The starting design was a nanobody modelled against a glyoxalase/fosfomycin resistance/dioxygenase domain-containing protein, with its three CDRs spread across a patch of target strands and the loops beside them.

Target sequence: MQHLSNWIEIPVKDLPRAKKFYAQLFKAEFFDMKMGPLQYALFPTKDQYNSGALVQGDGYEPAQNGLLVYLNGGDDLNDILKQVKKSGGKVVMDKTFMGEEAGHVGIFIDTEGNRLGLQSMK

Starting binder: EVQLVESGGGLVQPGRSLTLSCAASGSITDNYLMGWYRQAPGKQRELVAAIVHMLTDYADSVKGRFTISRDNAKNSIYLQMNSLRPEDTALYYCARPKTGKLGSYYWGQGTQVTVSS

Predicted complex (target, then binder):
Amino acid sequence: MQHLSNWIEIPVKDLPRAKKFYAQLFKAEFFDMKMGPLQYALFPTKDQYNSGALVQGDGYEPAQNGLLVYLNGGDDLNDILKQVKKSGGKVVMDKTFMGEEAGHVGIFIDTEGNRLGLQSMK
Amino acid sequence: EVQLVESGGGLVQPGRSLTLSCAASGSITDNYLMGWYRQAPGKQRELVAAIVHMLTDYADSVKGRFTISRDNAKNSIYLQMNSLRPEDTALYYCARPKTGKLGSYYWGQGTQVTVSS
């Protein structure tokens, strides 16, 4: 096992709303897919390797409890946290230094009600 | 750079089947989004089927008749086309999106499928 995760799904209640939020955070242009009644918006990546999607449909319920995923915070995750506030999300842990090897982390609530982390080295 | 080569097109009668293949020189396994697109005369290129990880999606007009699949060992994707109709007549392209720019894709040269009596 080279990495722990192969594929990550972020549940959403309103896919257009969630796409707008995450597009503003990551300057992302999503690729939309359907699979039966489920609706997906794939996150783009620089290396052309797809590792996750926003998913709307039965069984996909946003939550602030349970699993916590730390998303890529780019060069400085504080730029993303500022955008979270502007885009209708909530910052619940401001940029926090965790040490030179771990860098910085932060935690936010998205427009759907999910709690997510961010990690960056600066 | 990724090079994509489609094959398997031809002239067939309505109701028959064809399998298209797309072989790649660069990686198109698992987490790489791949698609089959088609372009009929005088029309824009349209997505027919897409595959990434365990997910597949199809245009409404081909759902239930066409199946996209991937063979990682052969670094290839396929399009099984059943119950072919005249309106499926088109040049079929294999594609992989590039990062960094909306609408930027690696494309093959295409393989012609013609469905007629």
């Amino acid at each position: 096992m080279q990495h722990l995760s192969n594929w990550i799904e972020i549940p959403v209640k309103d896919l257009p709303r969630a796409k707008k939020f995450y597009a503003q955070l990551f300057k992302a242009e999503f690729f939309d897919m359907k699979m039966g009644p489920l609706q997906y918006a794939l996150f783009p990546t620089k290396d052309q390797y797809n590792s996750g999607a926003l998913v709307q449909g039965d069984g996909y319920e946003p939550a602030q409890n349970g699993l916590l995923v730390y998303l890529n915070g780019g060069d400085d995750l504080n730029d993303i946290l500022k955008q979270v506030k502007k885009s209708g999300g909530k910052v619940v842990m401001d940029k926090t230094f965790m040490g030179e090897e771990a860098g910085h982390v932060g935690i936010f609530i998205d427009t759907e009600g999910n709690r997510l982390g961010l990690q960056s080295m600066k | 750079e990724v090079q994509l080569v489609e094959s398997g097109g031809g002239l067939v009668q309505p109701g028959r089947s064809l399998t298209l293949s797309c072989a790649a020189s660069g990686s198109i396994t698992d987490n790489y989004l791949m698609g089959w697109y088609r372009q009929a005369p005088g029309k824009q290129r349209e997505l027919v089927a897409a595959i990434v990880h365990m997910l597949t999606d199809y245009a409404d007009s081909v759902k239930g008749r066409f199946t996209i699949s991937r063979d990682n060992a052969k670094n290839s994707i396929y399009l099984q086309m059943n119950s072919l109709r005249p309106e499926d007549t088109a040049l079929y392209y294999c594609a992989r999106p590039k990062t960094g720019k909306l609408g930027s894709y690696y494309w093959g040269q295409g393989t012609q499928v013609t469905v007629s009596s």

Every structure and outcome here was computed, and none has been tested in the lab. Residues are numbered sequentially along each chain, not by an antibody scheme.

In the binder's CDR1, N31 hydrogen-bonded to the backbone of target N6 and N50, while L33 rested on target F31 and L42. CDR2 covered a largely hydrophobic surface, with V52 against target W7, M33, L42 and N50. CDR3 reached target E29, K46 and Q48. All replacements below are in the binder, and each mutant was built on the current lead, the best design up to that point.

The first mutant was Y32N+M54R+G100N. Y32 had leaned on target Q48 and Y49, M54 had grazed target M35, and G100 in CDR3 had no stable partner. The predicted effect was positive, and this became the current lead. N32 hydrogen-bonded to the backbone of target Q48, R54 formed a salt bridge with target E9, and N100 met target P44 and made a backbone hydrogen bond with target T45. These polar links plausibly helped, though no single replacement can take the credit.

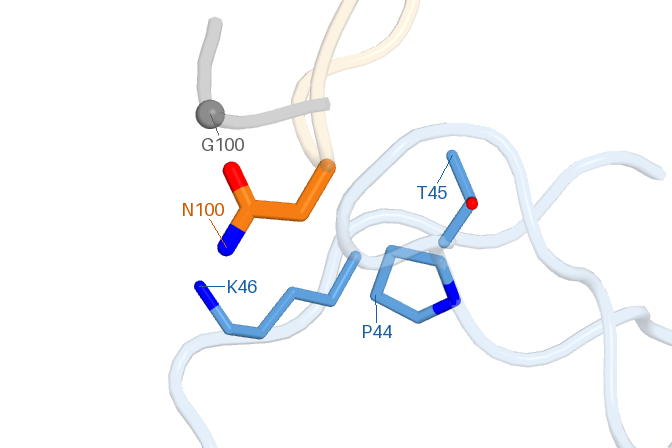
G100N near target P44, T45 and K46, with the old binder laid onto the new pose (old side chain gray, new one orange, target residues blue). Here and below, any dashes link polar atoms that lie close in one sampled model; some don't hold up in repeat predictions, and the text doesn't count them.

V52A+R96G+P97T shortened the central valine and altered two CDR3 residues: R96, which hydrogen-bonded to target Q48, and P97, which skimmed target T45 and Q48. The mutant was predicted to bind far worse, and had no reliable placement on the target. Lost hydrophobic contact and a floppier CDR3 are both possible causes.

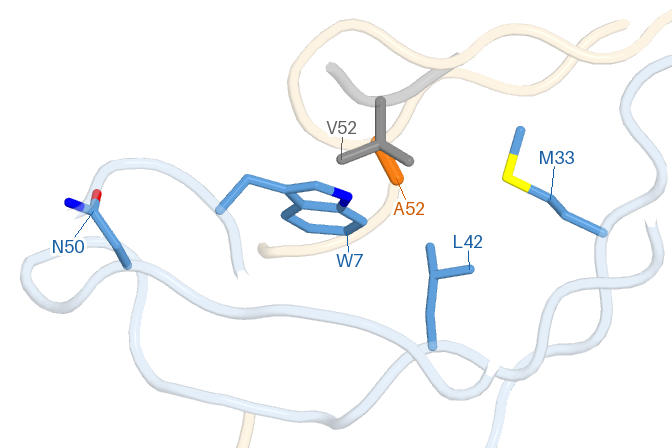
V52A among target W7, M33, L42 and N50.

Next came N31Y+H53F+T56L. N31 had held the target backbone, H53 lay against target W7, and T56 only brushed target M33 to M35. This combination underperformed badly in silico, leaving no trustworthy complex. Tyrosine probably could not reproduce the close hydrogen bonds of a small amide, although the other replacements may have contributed.

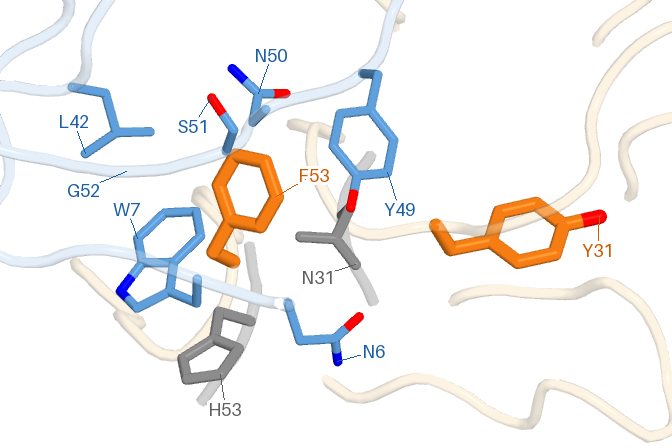
N31Y+H53F laid onto the earlier pose, near target N6, W7, Y49 and N50.

N32Q+D57W+P97H replaced the proline along with two residues that bonded to target backbone: N32 at target Q48, and D57 at target K34. It was predicted to be strongly deleterious, and its position on the target was uncertain. Hydrogen bonds are sensitive to distance and angle, so a longer amide or a bulky indole may have broken them.

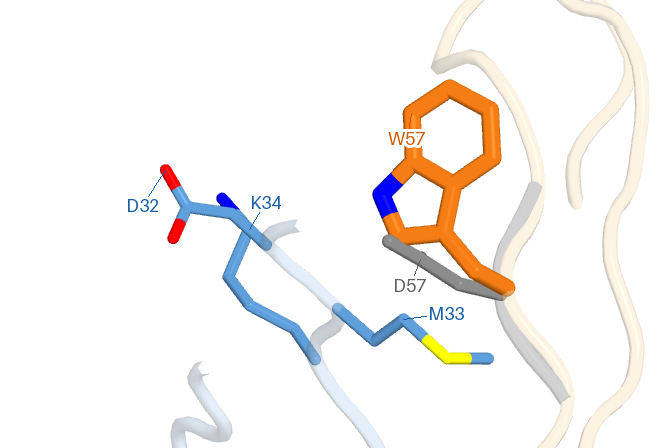
D57W laid onto the earlier pose, beside target D32, M33 and K34.

In L33Y+P97I+L102F, the proline changed again and two leucines became aromatic. L33 had sat on target F31 and L42, and L102 on target F30 and F31. The predicted effect was sharply negative, with no dependable binding geometry. The larger rings may have crowded the space around target F31.

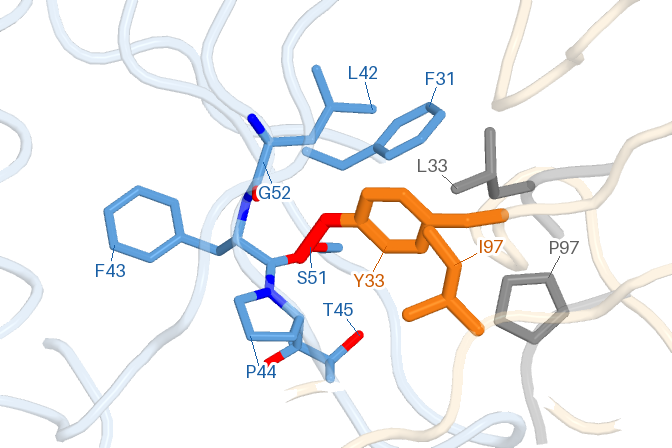
L33Y+P97I near target F31, L42, P44 and T45.

V52A+H53N+N100S trimmed two neighbours that both touched target W7, plus the asparagine beside target P44 and T45. It fell far short of the current lead in silico and could not be placed with confidence. V52A had now appeared in two large setbacks, which cast suspicion on the smaller side chain without isolating it.

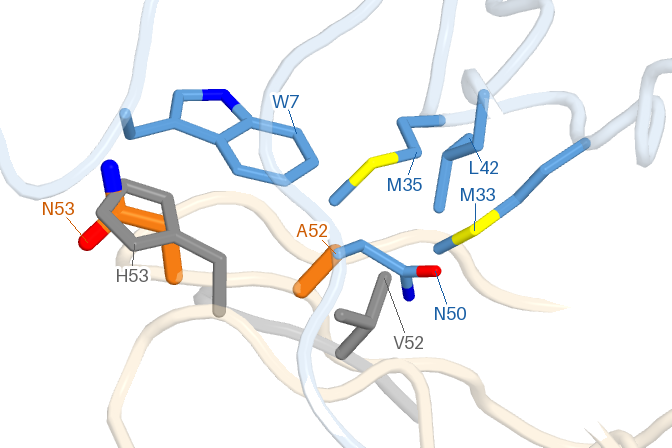
V52A+H53N with target W7, M33, M35, L42 and N50.

R96L+L102V+Y105I stayed within CDR3, where R96 engaged target Q48, L102 covered target F30 and F31, and Y105 just reached target F31. This mutant was predicted to bind worse. L96 kept only a glancing contact with target Q48, V102 lay against target E29 instead, and I105 had no lasting partner. Losing both a hydrogen bond and aromatic contact probably loosened the loop's hold.

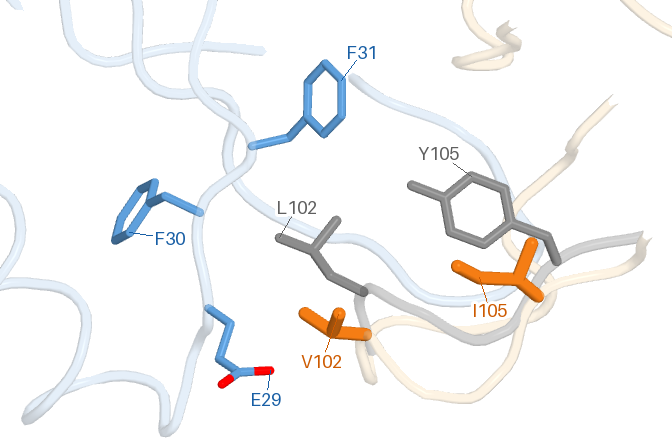
L102V+Y105I beside target E29, F30 and F31.

A50N+R96P+N100E changed an alanine resting on target F31, together with the partners of target Q48 and T45. The set was predicted to be deleterious. The binder's new N50 still touched target F31, but P96 met target Q48 without a hydrogen bond, and E100 made no consistent contact. Binder L33 also lost a backbone hydrogen bond to target N50. These losses apparently outweighed new bonds from binder N31.

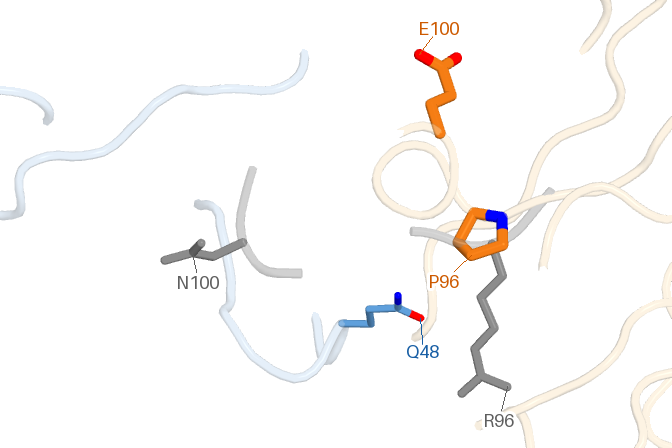
N100E+R96P with target Q48, the old binder laid onto the new pose.

With R54I+L55I+P97L, the residues at stake were the arginine paired with target E9, a leucine on target M33, M35 and Y40, and the lightly engaged proline. The change was predicted to be about neutral, so the current lead stayed. I54 only grazed target M35, I55 nestled against target W7, M33 and Y40, and L97 remained peripheral. The salt bridge seemed dispensable, at least with these accompanying changes.

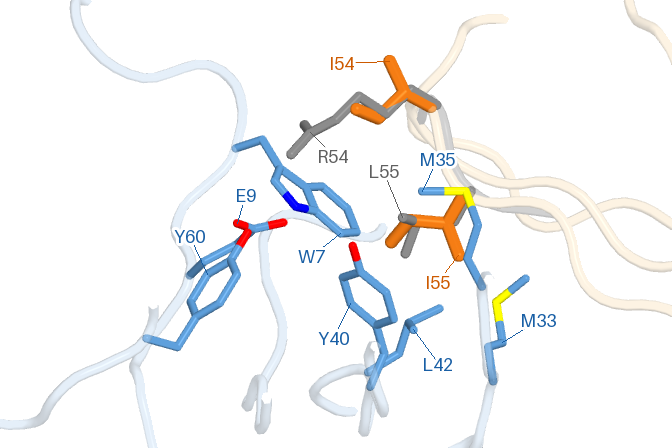
L55I+R54I near target W7, E9, M33, M35 and Y40.

V52A+L55R+R96N altered both aliphatic CDR2 contacts with target M33, as well as the arginine on target Q48. It was predicted to bind much worse, and no convincing complex emerged. Putting a charge on a hydrophobic patch while shrinking the nearby valine would be expected to cost packing and make water harder to shed.

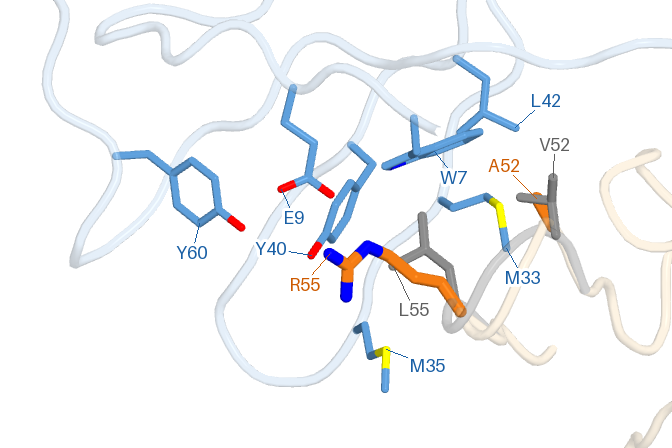
L55R+V52A laid onto the earlier pose, near target W7, M33, M35 and Y40.

I51W+V52S+T99Y combined a serine at the valine's position with aromatics in place of I51 and T99, which had faint contacts with target M33 and T45, respectively. The predicted effect was strongly negative, and the binding mode was unresolved. A small, polar serine probably suited the hydrophobic site poorly, though either ring could also have interfered.

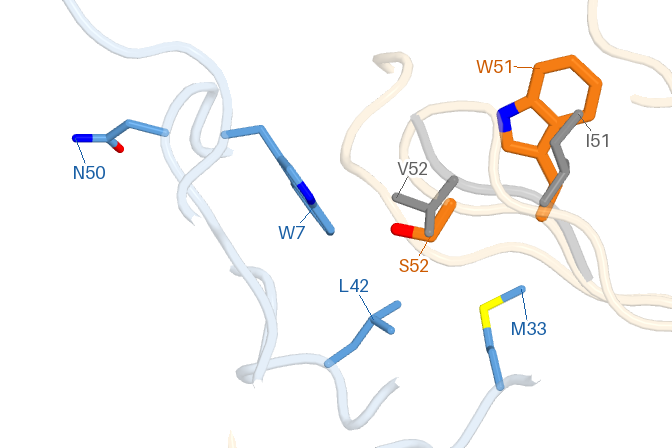
V52S+I51W with target W7, M33, L42 and N50.

L33I+T99R+Y105P swapped the leucine on target F31 and L42 for its isomer and replaced two marginal CDR3 contacts. It underperformed in silico. I33 kept both hydrophobic partners but lacked the backbone hydrogen bond to target N50, and neither R99 nor P105 engaged steadily. Branching closer to the backbone may have shifted CDR1, or proline may have distorted CDR3.

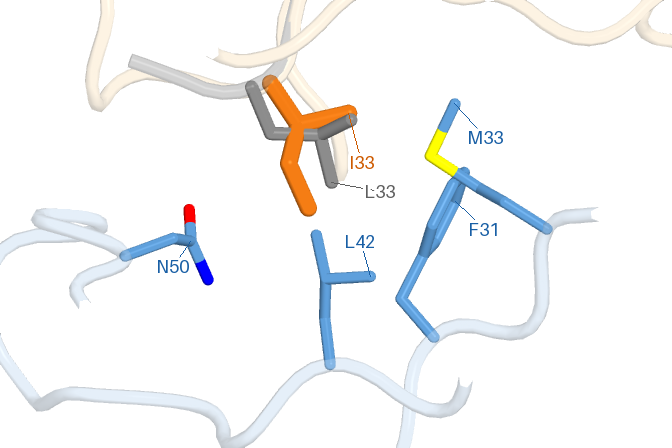
L33I against target F31, M33, L42 and N50.

N31R+N32S+N100Y replaced three asparagines, which between them bonded to the backbone of target N6, N50, Q48 and T45. The predicted effect was negative. R31 retained its backbone-to-backbone bond with target N50 but lost the side-chain bonds, S32 made only faint contacts, and Y100 touched target P44 without the bond to target T45. Simple contact appeared to be a poor substitute for well-aligned hydrogen bonds.

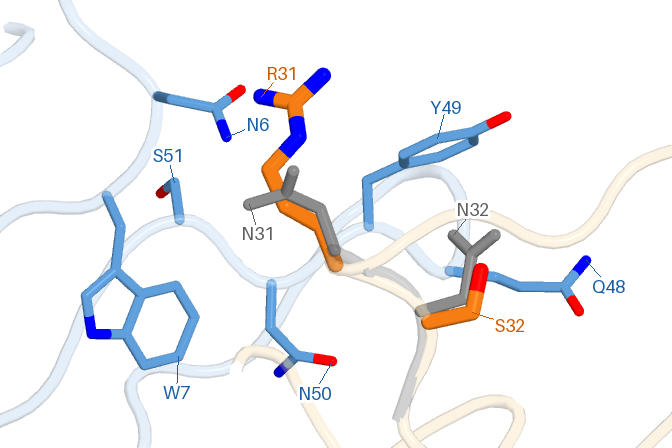
N31R+N32S near target N6, Q48, Y49 and N50.

H53L+R54D+N100S changed the residues facing target W7, E9 and P44, in that order. It was predicted to be highly deleterious, with no credible docked arrangement. Since an earlier mutant had tolerated losing the salt bridge, repulsion between D54 and target E9 is a likelier explanation than that loss alone, though the other replacements cannot be excluded.

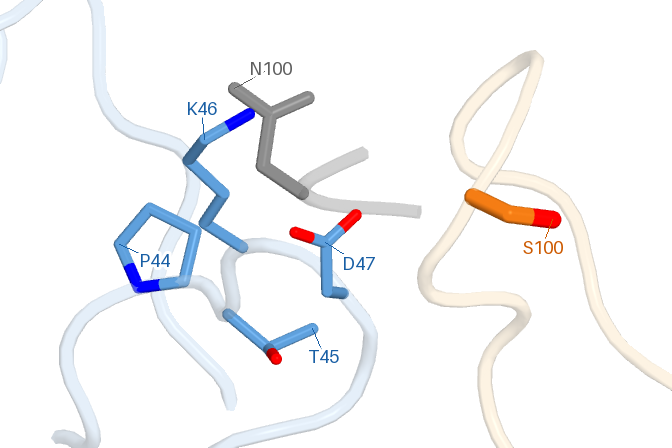
N100S laid onto the earlier pose, beside target P44, T45, K46 and D47.

H53N+T56I+Y105A changed the histidine on target W7, the threonine skimming target M33 to M35, and the tyrosine at the edge of target F31. It outperformed the current lead in silico and took its place. N53 still lay on target W7, I56 remained a light contact, and A105 had no stable partner. Elsewhere, binder L47 and P97 now pressed on target F31, and T99 on target E29. The replaced residues' own contacts do not explain the gain, which may reflect a resettling of CDR3.

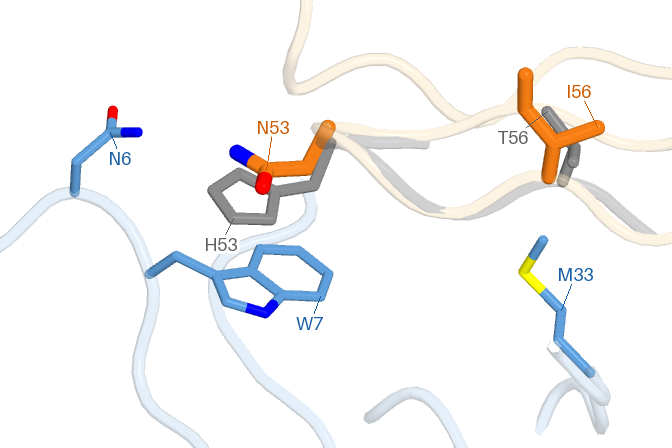
T56I+H53N near target N6, W7 and M33.

On that background, D30N+I56T+P97D changed an aspartate with no regular partner, restored the lightly touching threonine, and replaced the proline now on target F31. The mutant was predicted to bind far worse. Contacts at positions 30 and 56 were unchanged, but D97 only brushed target Q48. Binder L47 and T99 lost their new contacts, and N100 lost a backbone hydrogen bond to target F30. A carboxylate was probably a poor neighbour for the target's F31 ring.

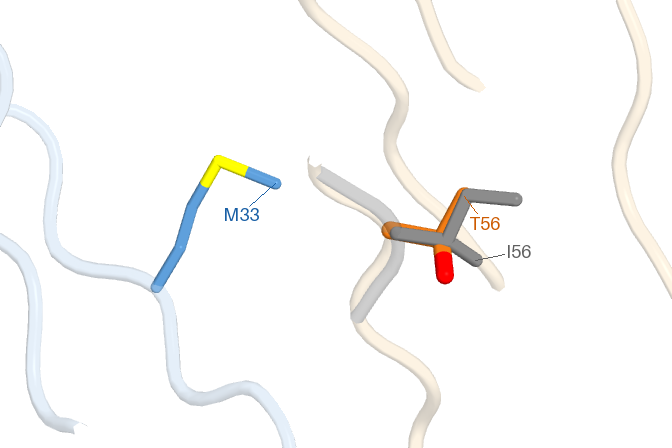
I56T beside target M33.

V52Y+T99E+Y106N enlarged the valine amid target W7, M33 and L42, and replaced T99 on target E29 and Y106 at the fringe of target Q48. It underperformed by a wide margin in silico, with no well-defined complex. Tyrosine may have overfilled the valine's site, and E99 may have repelled target E29.

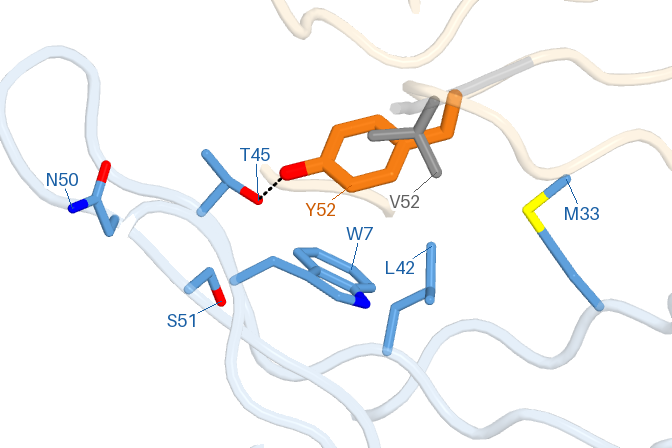
V52Y among target W7, M33, L42 and N50.

L55T+R96N+K101Q replaced the leucine on target M33, M35 and Y40, the arginine bonded to target Q48, and a lysine salt-bridged to target E29. Its predicted effect was large and negative, and the pose was too uncertain to interpret. Hydrophobic cover, hydrogen bonding and charge pairing may all have weakened together.

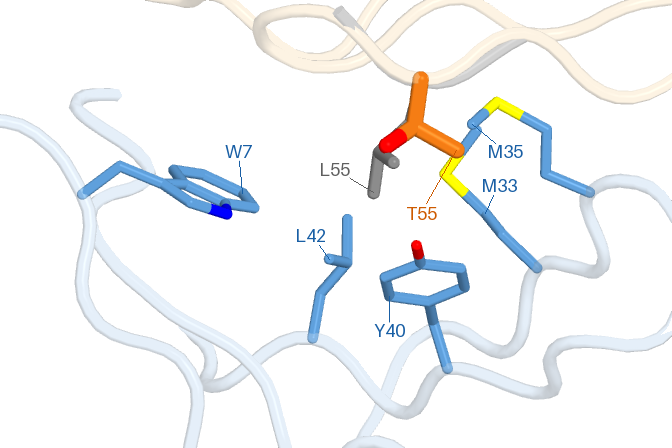
L55T laid onto the earlier pose, near target W7, M33, M35, Y40 and L42.

The best design of the series carried Y32N+H53N+M54R+T56I+G100N+Y105A. It was predicted to bind far better than the start, with a confidently modelled interface.

Final binder: EVQLVESGGGLVQPGRSLTLSCAASGSITDNNLMGWYRQAPGKQRELVAAIVNRLIDYADSVKGRFTISRDNAKNSIYLQMNSLRPEDTALYYCARPKTNKLGSAYWGQGTQVTVSS

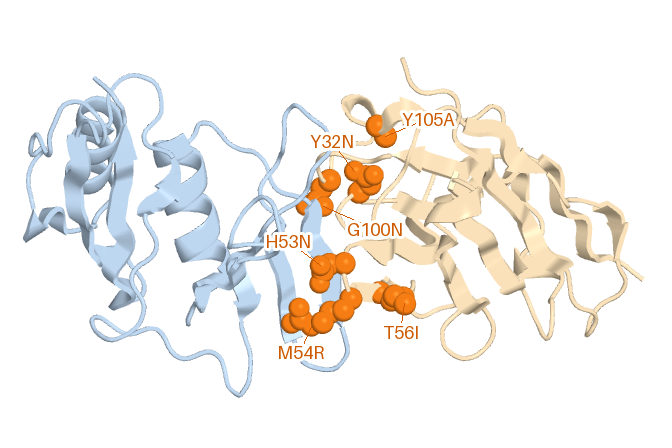
The final complex, with the target pale blue, the binder pale orange and side chains that differ from the start as orange spheres.

For this target, the predictions favored a closely fitted hydrophobic centre ringed by hydrogen bonds, although grouped replacements make each positional preference an inference. The centre called for modest aliphatic side chains: leucine at binder position 33 on target F31 and L42, valine at 52 against target W7, M33 and L42, and leucine or isoleucine at 55 on target M33 and Y40. Binder L47, A50 and P97 added nonpolar cover for target F31, and the compact N53 sufficed beside target W7.

Around that centre, the predictions favored short polar residues that could bond to exposed target backbone: binder N31, N32, D57 and N100, the last of which finished against target F30 to D32. Long basic side chains completed the rim, with R96 on target Q48, K101 on target E29 and the seemingly more optional R54 on target E9. The changes to avoid were shrinking or enlarging binder V52, putting aromatics at binder positions 31, 33 or 57, making 55 polar, giving up R96, and placing acidic side chains next to target E9, E29 or F31.